A cysteine on a loop is the most distinctive residue of this site, where it sits among a phenylalanine, a proline and several charged side chains. The target is a ThiJ/PfpI family protein from Methanosarcinaceae, and the binder is an 85-residue minibinder. All structures and binding changes here were computed, not measured at the bench.

Target sequence: MIFNKDSGDLTSNSQEGDQMTGPEYEGKKILLVIAQEQFRDEECFVPKQVFESAGAKVTVAAESENTAKGALGGTIKPDIRISEARIDDYDAIVISGGGGSRKYLWDNHYLRGLVKEADSRKKVISAICISPVVLARAGVLKGKESTVFNSPDTVTELEKYGAVYQDRDVVVSGRVVTGRDPKSAEAFGKAVLKALKKA

Starting binder: MSNKELREKALKLMEKLSEQSHLSELYEVLKEDGNEKELNEFIDEFIKYFKRTGADTEEELYYYLHFFMEVTKSDIIEKVKKRKQ

A model of the two together, with the target as the first chain:
């Protein structure tokens, strides 16, 4: 229900808070990185909903603050530019996939730097679909089991950087979480939260 | 579905999906005379992927084909352009 001046009533009748003990991840901060164009909608919106429903704060980053457009027509306005993000502000970095990752994320040196810094500061690091290539190129998958959407160049690229490729929907290697495709998005988001709890 | 059925349905769905502006260039490139090898390779790789999902319905075929076209289009277009230089 939208605000109505004459009603003046902003109260929610929902008392689901009576059953809530408080969101389990309140105080956790997550940097969600998406391609400016052609991000995969499920791989952005589903994990974002998983995180926020658990009480984590999500900051969305892309190349610019201009409205980002997903492959399925979804839109989201990024909160900050990737170049402005500081990894110390976050407990996890989460990189969505989609075809736009090749153009906007794979060779983004600011993003690769954020991933390297997240690793050195022992933050949770994650990527889904073809975006695990970003993690591989940052060197954080060396010797680690991980997954990626299998395009012949993606698996080869992971292995080139020392990843141990696994064809599974979600692969967890300590603080590193990788997901394979849009159908994996919910399980991927839940695995990131689980890794945050252990960190 | 048989491989033959999958190929026929995938080709028809690629045409339908190409009505989306961001996918039209990929379809046009793959359908140009002289690019038959790239089209066949695309369909072959898609069928491998689709079969690994365990999916079997036309709705699922559309969903996965859309995804596959989206994530591979830039690489395929670049490859064809380099070959024609």
């Amino acid at each position: 229900m939208i605000f109505n001046k004459d009603s003046g009533d902003l109260t929610s009748n929902s008392q689901e808070g009576d059953q809530m003990t408080g969101p389990e991840y309140e105080g956790k901060k997550i940097l969600l990185v998406i391609a400016q164009e052609q991000f995969r909608d499920e791989e952005c919106f589903v994990p974002k909903q998983v995180f926020e429903s658990a009480g984590a704060k999500v900051t969305v980053a892309a190349e610019s603050e201009n409205t980002a457009k997903g492959a399925l027509g979804g839109t989201i306005k990024p909160d900050i530019r990737i170049s402005e993000a500081r990894i110390d502000d976050y407990d996890a970095i989460v990189i969505s996939g989609g075809g736009g990752s090749r153009k906007y994320l794979w060779d983004n040196h600011y993003l690769r730097g954020l991933v390297k810094e997240a690793d050195s500061r022992k933050k949770v690091i994650s990527a889904i679909c073809i975006s695990p290539v970003v993690l591989a190129r940052a060197g954080v998958l060396k010797g680690k089991e991980s997954t990626v959407f299998n395009s012949p160049d993606t698996v080869t690229e992971l292995e080139k950087y020392g990843a141990v490729y696994q064809d599974r929907d979600v692969v967890v290697s300590g603080r590193v979480v990788t997901g394979r495709d849009p159908k994996s998005a919910e399980a991927f988001g839940k695995a990131v939260l689980k890794a945050l709890k252990k960190a | 579905m048989s491989n033959k059925e999958l190929r026929e349905k995938a080709l028809k769905l690629m045409e339908k999906l190409s009505e989306q502006s961001h996918l039209s260039e990929l379809y046009e490139v793959l359908k140009e005379d002289g690019n038959e090898k790239e089209l066949n390779e695309f369909i072959d790789e898609f069928i491998k992927y689709f079969k690994r999902t365990g999916a079997d319905t036309e709705e699922e075929l559309y969903y996965y084909l859309h995804f596959f076209m989206e994530v591979t289009k830039s690489d395929i277009i670049e490859k064809v352009k380099k070959r024609k230089q």

At the start, the binder made most of its contacts through helix 4, with others from helix 3 and a loop. Residues below belong to the binder unless marked as the target's.

## Design 1: F67I and D75E

On helix 4, F67 lay against target R40, C129, F149, D181 and P182, while D75 touched target R102 near target D153. Swapping both was predicted to be very damaging, and no reliable complex emerged. Isoleucine probably could not replace the broad ring, though D75E may have contributed.

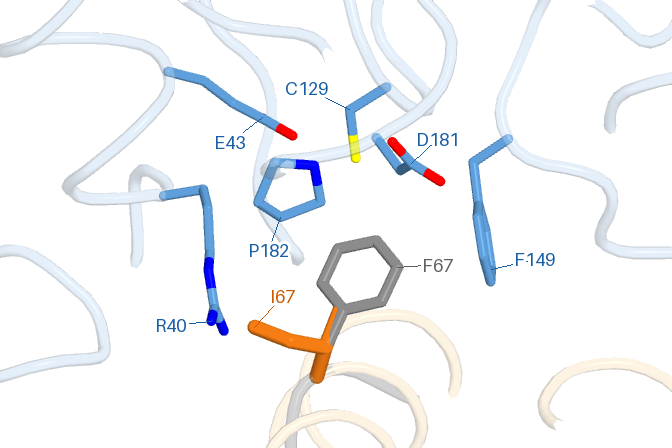
F67I laid onto the earlier pose, with the old side chain gray, the new one orange, and target residues including R40, C129 and F149 blue. Dashes in these pictures mark polar contacts in a single prediction; the discussion ignores those that don't recur across predictions.

## Design 2: H22S and E70S

The loop residue H22 rested on target Q38, and E70 of helix 4 on target A71. The two serines came out far behind in the prediction, leaving the binder's placement uncertain. They may have been too short to keep those contacts.

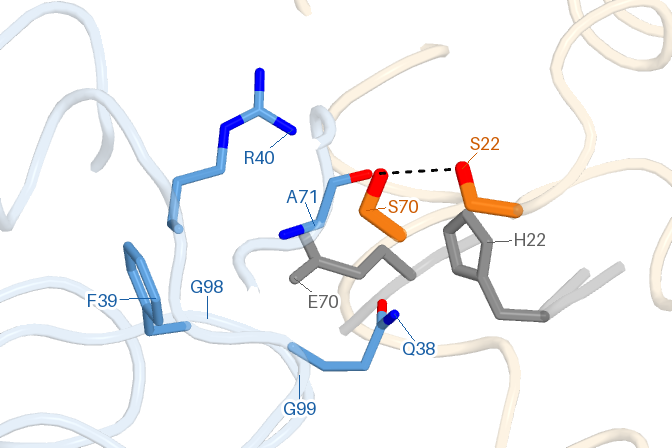
E70S and H22S near target Q38, R40 and A71.

## Design 3: H66Y

H66, on helix 4, hydrogen-bonded to target R40 and touched target A71 and L72. This swap alone was predicted to weaken binding greatly. There was no trustworthy structure to inspect, but tyrosine may have been too long for the space.

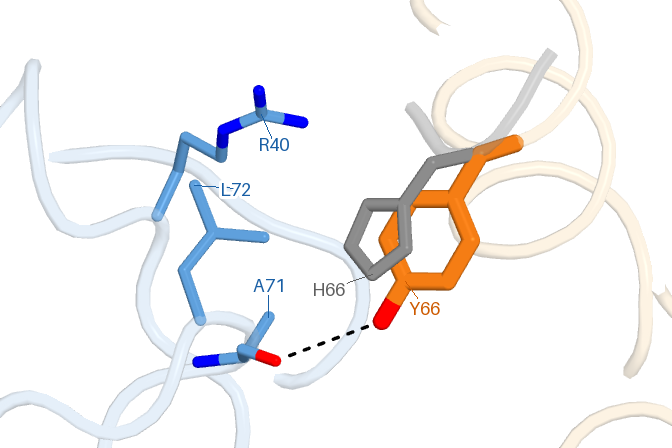
H66Y beside target R40, A71 and L72.

## Design 4: N40D and T53E

Neither N40 nor T53, both on helix 3, had a lasting contact with the target. The pair was computed to be favorable, making this the best design so far.

D40 stayed off the interface, and E53 sat near the like charge of target D181, so their contacts did not explain the gain. Elsewhere, T72 met target S151, D75 met target D153, and E78 formed a salt bridge with target R102, while H66 let go of target R40 and L72. The binder may have settled differently.

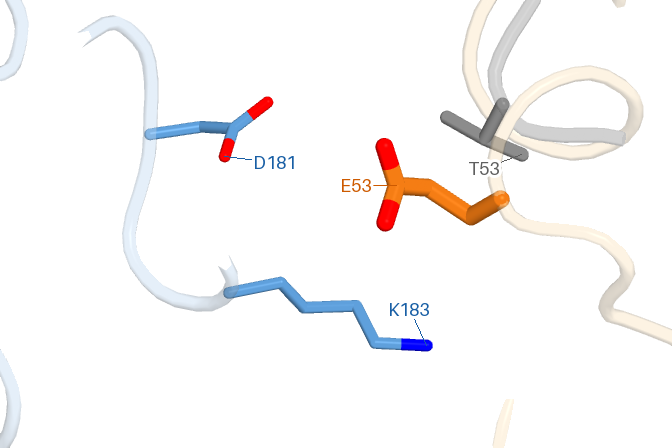
T53E near target D181 and K183.

## Design 5: T72L and D75N

On helix 4, T72 touched target S151. D75 had a salt bridge to target R102, a hydrogen bond to target S151 and contact with the acidic target D153. The swaps were predicted to be tolerated, with no real gain, and were not kept.

L72 reached target F149 and N75 hydrogen-bonded to target D153, but the salt bridges to target R102 disappeared. Gains and losses plausibly cancelled.

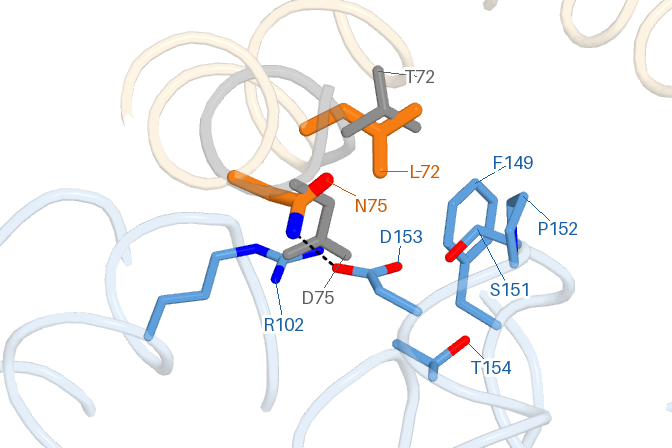
D75N and T72L among target R102, F149, S151 and D153.

## Design 6: Y63I

Y63, on helix 4, made a hydrogen bond to target E42. Isoleucine came out behind the best design so far in the prediction. It only grazed target R40, and Y64 lost its contact with target K183. This position seemed to benefit from tyrosine's reach.

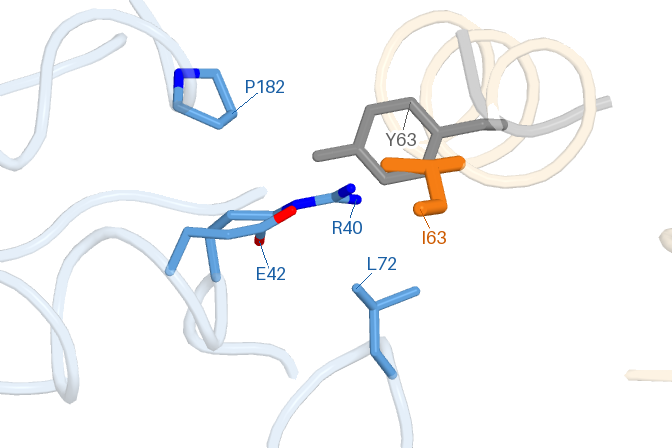
Y63I with target R40, E42, L72 and P182.

## Design 7: R52Y, Y63E and K79R

R52 of helix 3 formed a salt bridge with target D167, as did K79 of helix 4 with target D153, and Y63 bonded to target E42. The triple swap was computed to be highly unfavorable and gave no dependable pose. Losing the charge at 52 or putting an acid near target E42 could each have hurt.

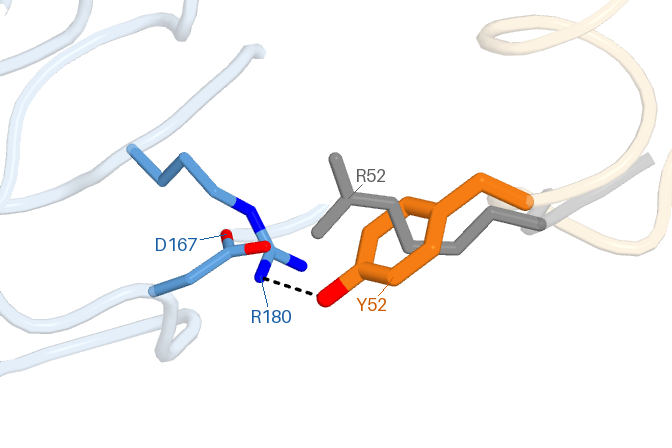
R52Y beside target D167 and R180.

## Design 8: E70D

In the best design so far, E70 merely brushed target Q38, A71 and G99. Shortening it was predicted to strengthen binding, and the swap was carried forward.

D70 hydrogen-bonded to the backbone of target G99, while H22, Y63 and H66 gained packing against target Q38, E42 and A71, respectively. With one less methylene, the carboxylate apparently sat at a better distance from the target's loop.

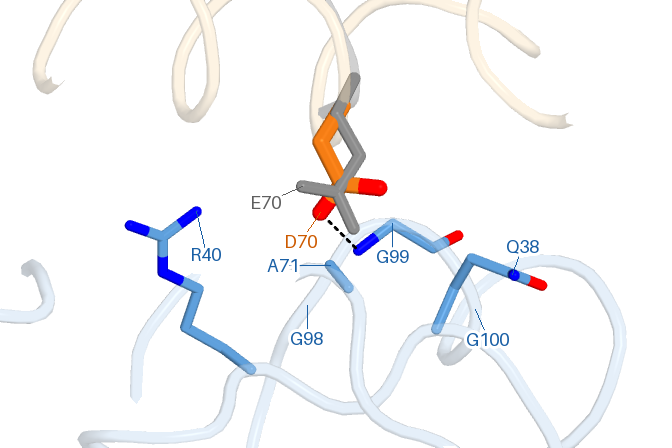
E70D near target Q38, R40, A71 and G99.

## Design 9: I43L and D75A

I43 of helix 3 made no persistent target contact, while D75 pressed against target D153, acid against acid. This design came out ahead in the prediction, and both swaps stayed.

L43 remained off the interface, and A75 lightly touched target R102, S151, P152 and D153. Relief of charge repulsion is a reasonable guess, although neither swap was tested alone and the earlier design with neutral N75 had brought no gain.

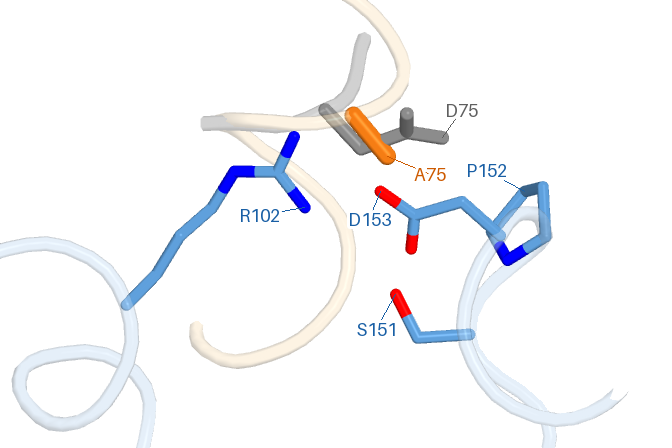
D75A facing target R102, S151, P152 and D153.

## Design 10: Y49M and A75I

Y49 of helix 3 leaned on target F149, and A75 skimmed target R102 and the loop around target P152. Together the swaps were computed to be unfavorable.

M49 still touched target F149 and I75 reached target W106 and D153, but V71 and T72 lost their hold on target S151. The branched isoleucine may have nudged helix 4 away, or the ring at 49 may have been missed.

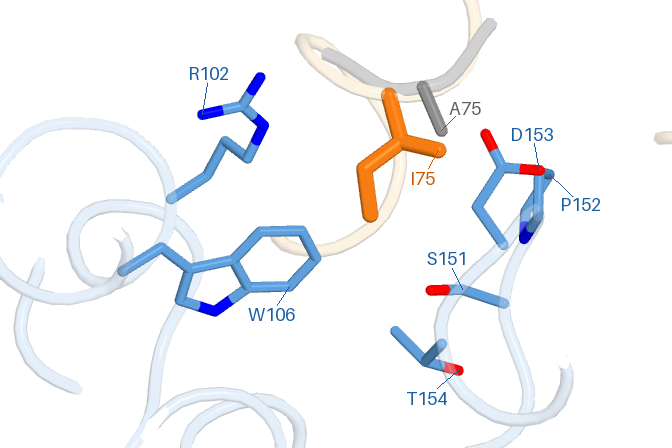
A75I with target W106, S151 and D153.

## Design 11: K73S

K73 sat on helix 4 without a regular target partner. Serine left predicted binding essentially unchanged and was not adopted. It found no partner either, although Y64 gained a hydrogen bond to target K183. This side chain probably mattered little to the interface.

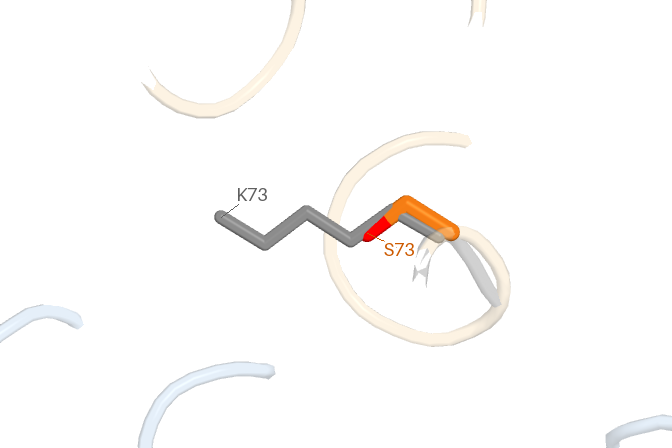
K73S, with no target residue near enough to draw.

## Design 12: R52S and F67N

R52 paired with target D167, and F67 nestled against target R40, C129, F149 and P182. Replacing both was predicted to weaken binding sharply.

S52 lost touch with the target. N67 hydrogen-bonded to target R40 and stayed against target P182, but left target C129 and F149. The new bond evidently could not repay the lost salt bridge and nonpolar packing.

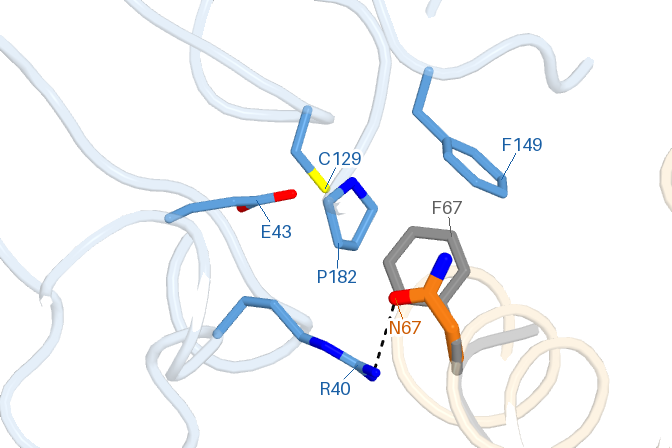
F67N among target R40, C129, F149 and P182.

## Design 13: H22L, F67N and F68W

H22 hydrogen-bonded to target Q38, F67 covered the patch around target C129, and its neighbor F68 touched target F149. The prediction put this design far behind.

L22 kept contact with target Q38 without the bond, W68 spanned target F149 and S151, and N67 held only target R40. Suspicion falls on position 67, since every design lacking its phenylalanine fared badly, though always with other swaps present.

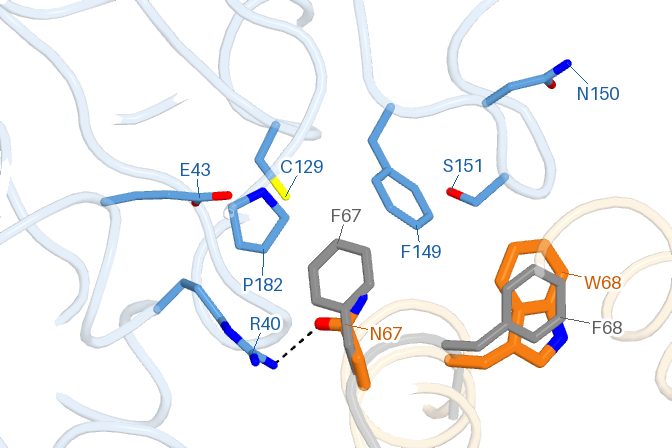
F67N and F68W near target R40, C129, F149 and S151.

## Design 14: H22F, E53G and A75P

H22 was bonded to target Q38, E53 lay near the acidic target D181, and A75 made only glancing contacts. The combination was predicted to be advantageous and became the best design so far.

F22 lay across target Q38 and A71, G53 just reached target K183, and P75 fitted against target R102, P152 and D153. Y49 gained a hydrogen bond to target D181, H66 regained one to target R40, and Y63 traded its bond to target E42 for packing on target L72. Better packing and less repulsion may both have helped, but no single swap can be credited.

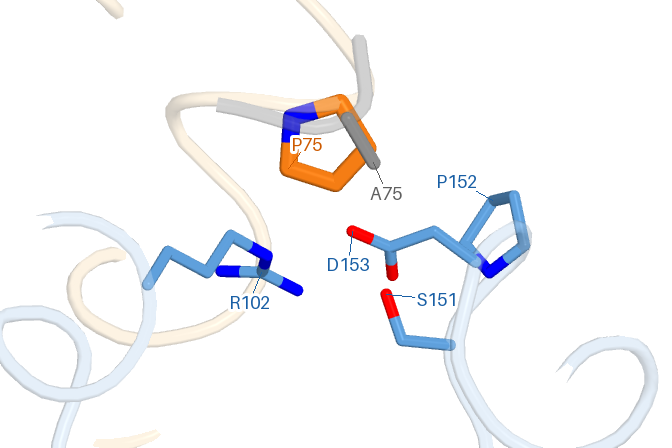
A75P beside target R102, S151, P152 and D153.

## Design 15: F22L, R52E and D70I

F22 touched target Q38 and A71, R52 held target D167, and D70 engaged target R40 and the backbone of target G99. These swaps were predicted to be severely damaging, with no credible docked arrangement. Removing two salt bridges at once is a likely cause.

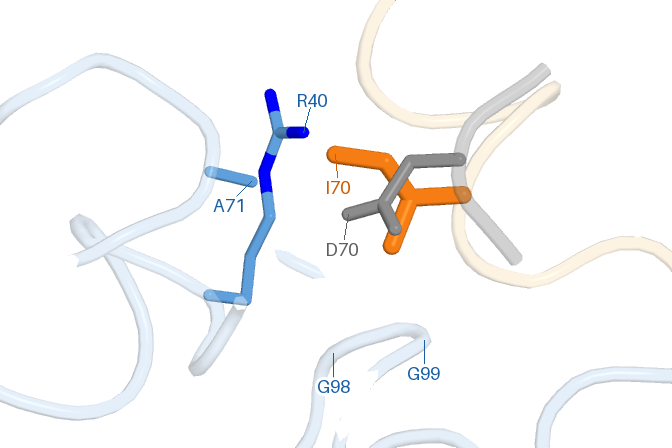
D70I laid onto the earlier pose, near target R40, A71 and G99.

## Design 16: F22G, Y49F and D70S

F22 and D70 began with those same contacts, while Y49 packed against target F149 and D181 and hydrogen-bonded to the latter. The result was computed to be strongly unfavorable.

G22 lost contact, S70 scarcely reached target G99, and H66 lost its bonds to target R40 and A71. F49 kept its packing and gained a backbone bond to target K183, but lacked the hydroxyl for target D181. Several losses probably added up.

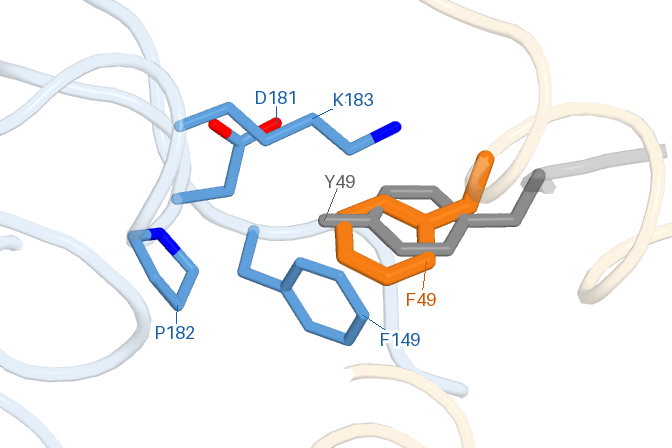
Y49F with target F149, D181, P182 and K183.

## Design 17: R52E

R52 gripped target D167 through a salt bridge and a hydrogen bond to its backbone, despite the nearby positive target R180. Reversing the charge came out far behind in the prediction.

E52 found no stable partner, and even F22 and P75 lost contacts. This single swap suggests that the pairing with target D167 helped position the whole binder.

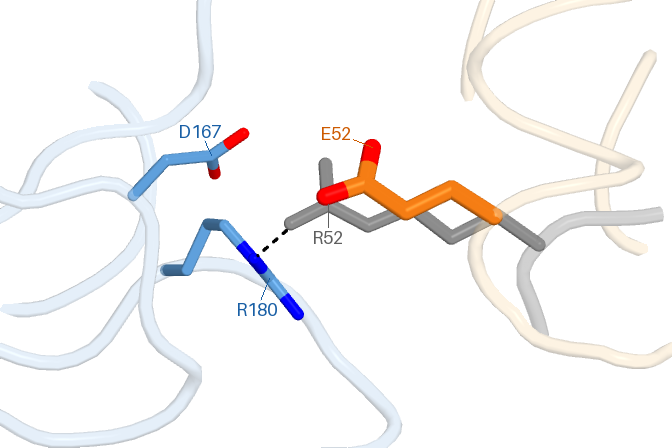
R52E next to target D167 and R180.

## The overall best

Design 14 was the best overall, far ahead of the start in the prediction. It carried H22F, N40D, I43L, T53G, E70D and D75P.

Final binder: MSNKELREKALKLMEKLSEQSFLSELYEVLKEDGNEKELDEFLDEFIKYFKRGGADTEEELYYYLHFFMDVTKSPIIEKVKKRKQ

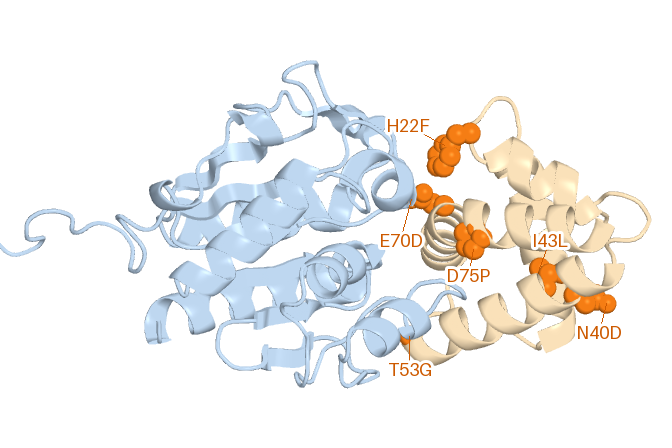
The final complex, with the target pale blue, the binder pale orange and side chains that differ from the start as orange spheres.

## What this target wants

The predictions favored an aromatic center, with F67 over target C129 and with Y49, F68 and V71 joining it around target F149. Around that center they favored well-fitted polar groups: arginine at 52 for target D167, histidine at 66 for target R40, and a short acid at 70 for target R40 and G99. Tyrosine was preferred to isoleucine at 63. On the weaker evidence of combined swaps, they also favored a ring at 22 and a compact, uncharged alanine or proline at 75.

The clearest things to avoid were an acid at 52 and tyrosine at 66. Designs that removed the ring at 67 or the acid at 70 were also consistently predicted to bind far more weakly.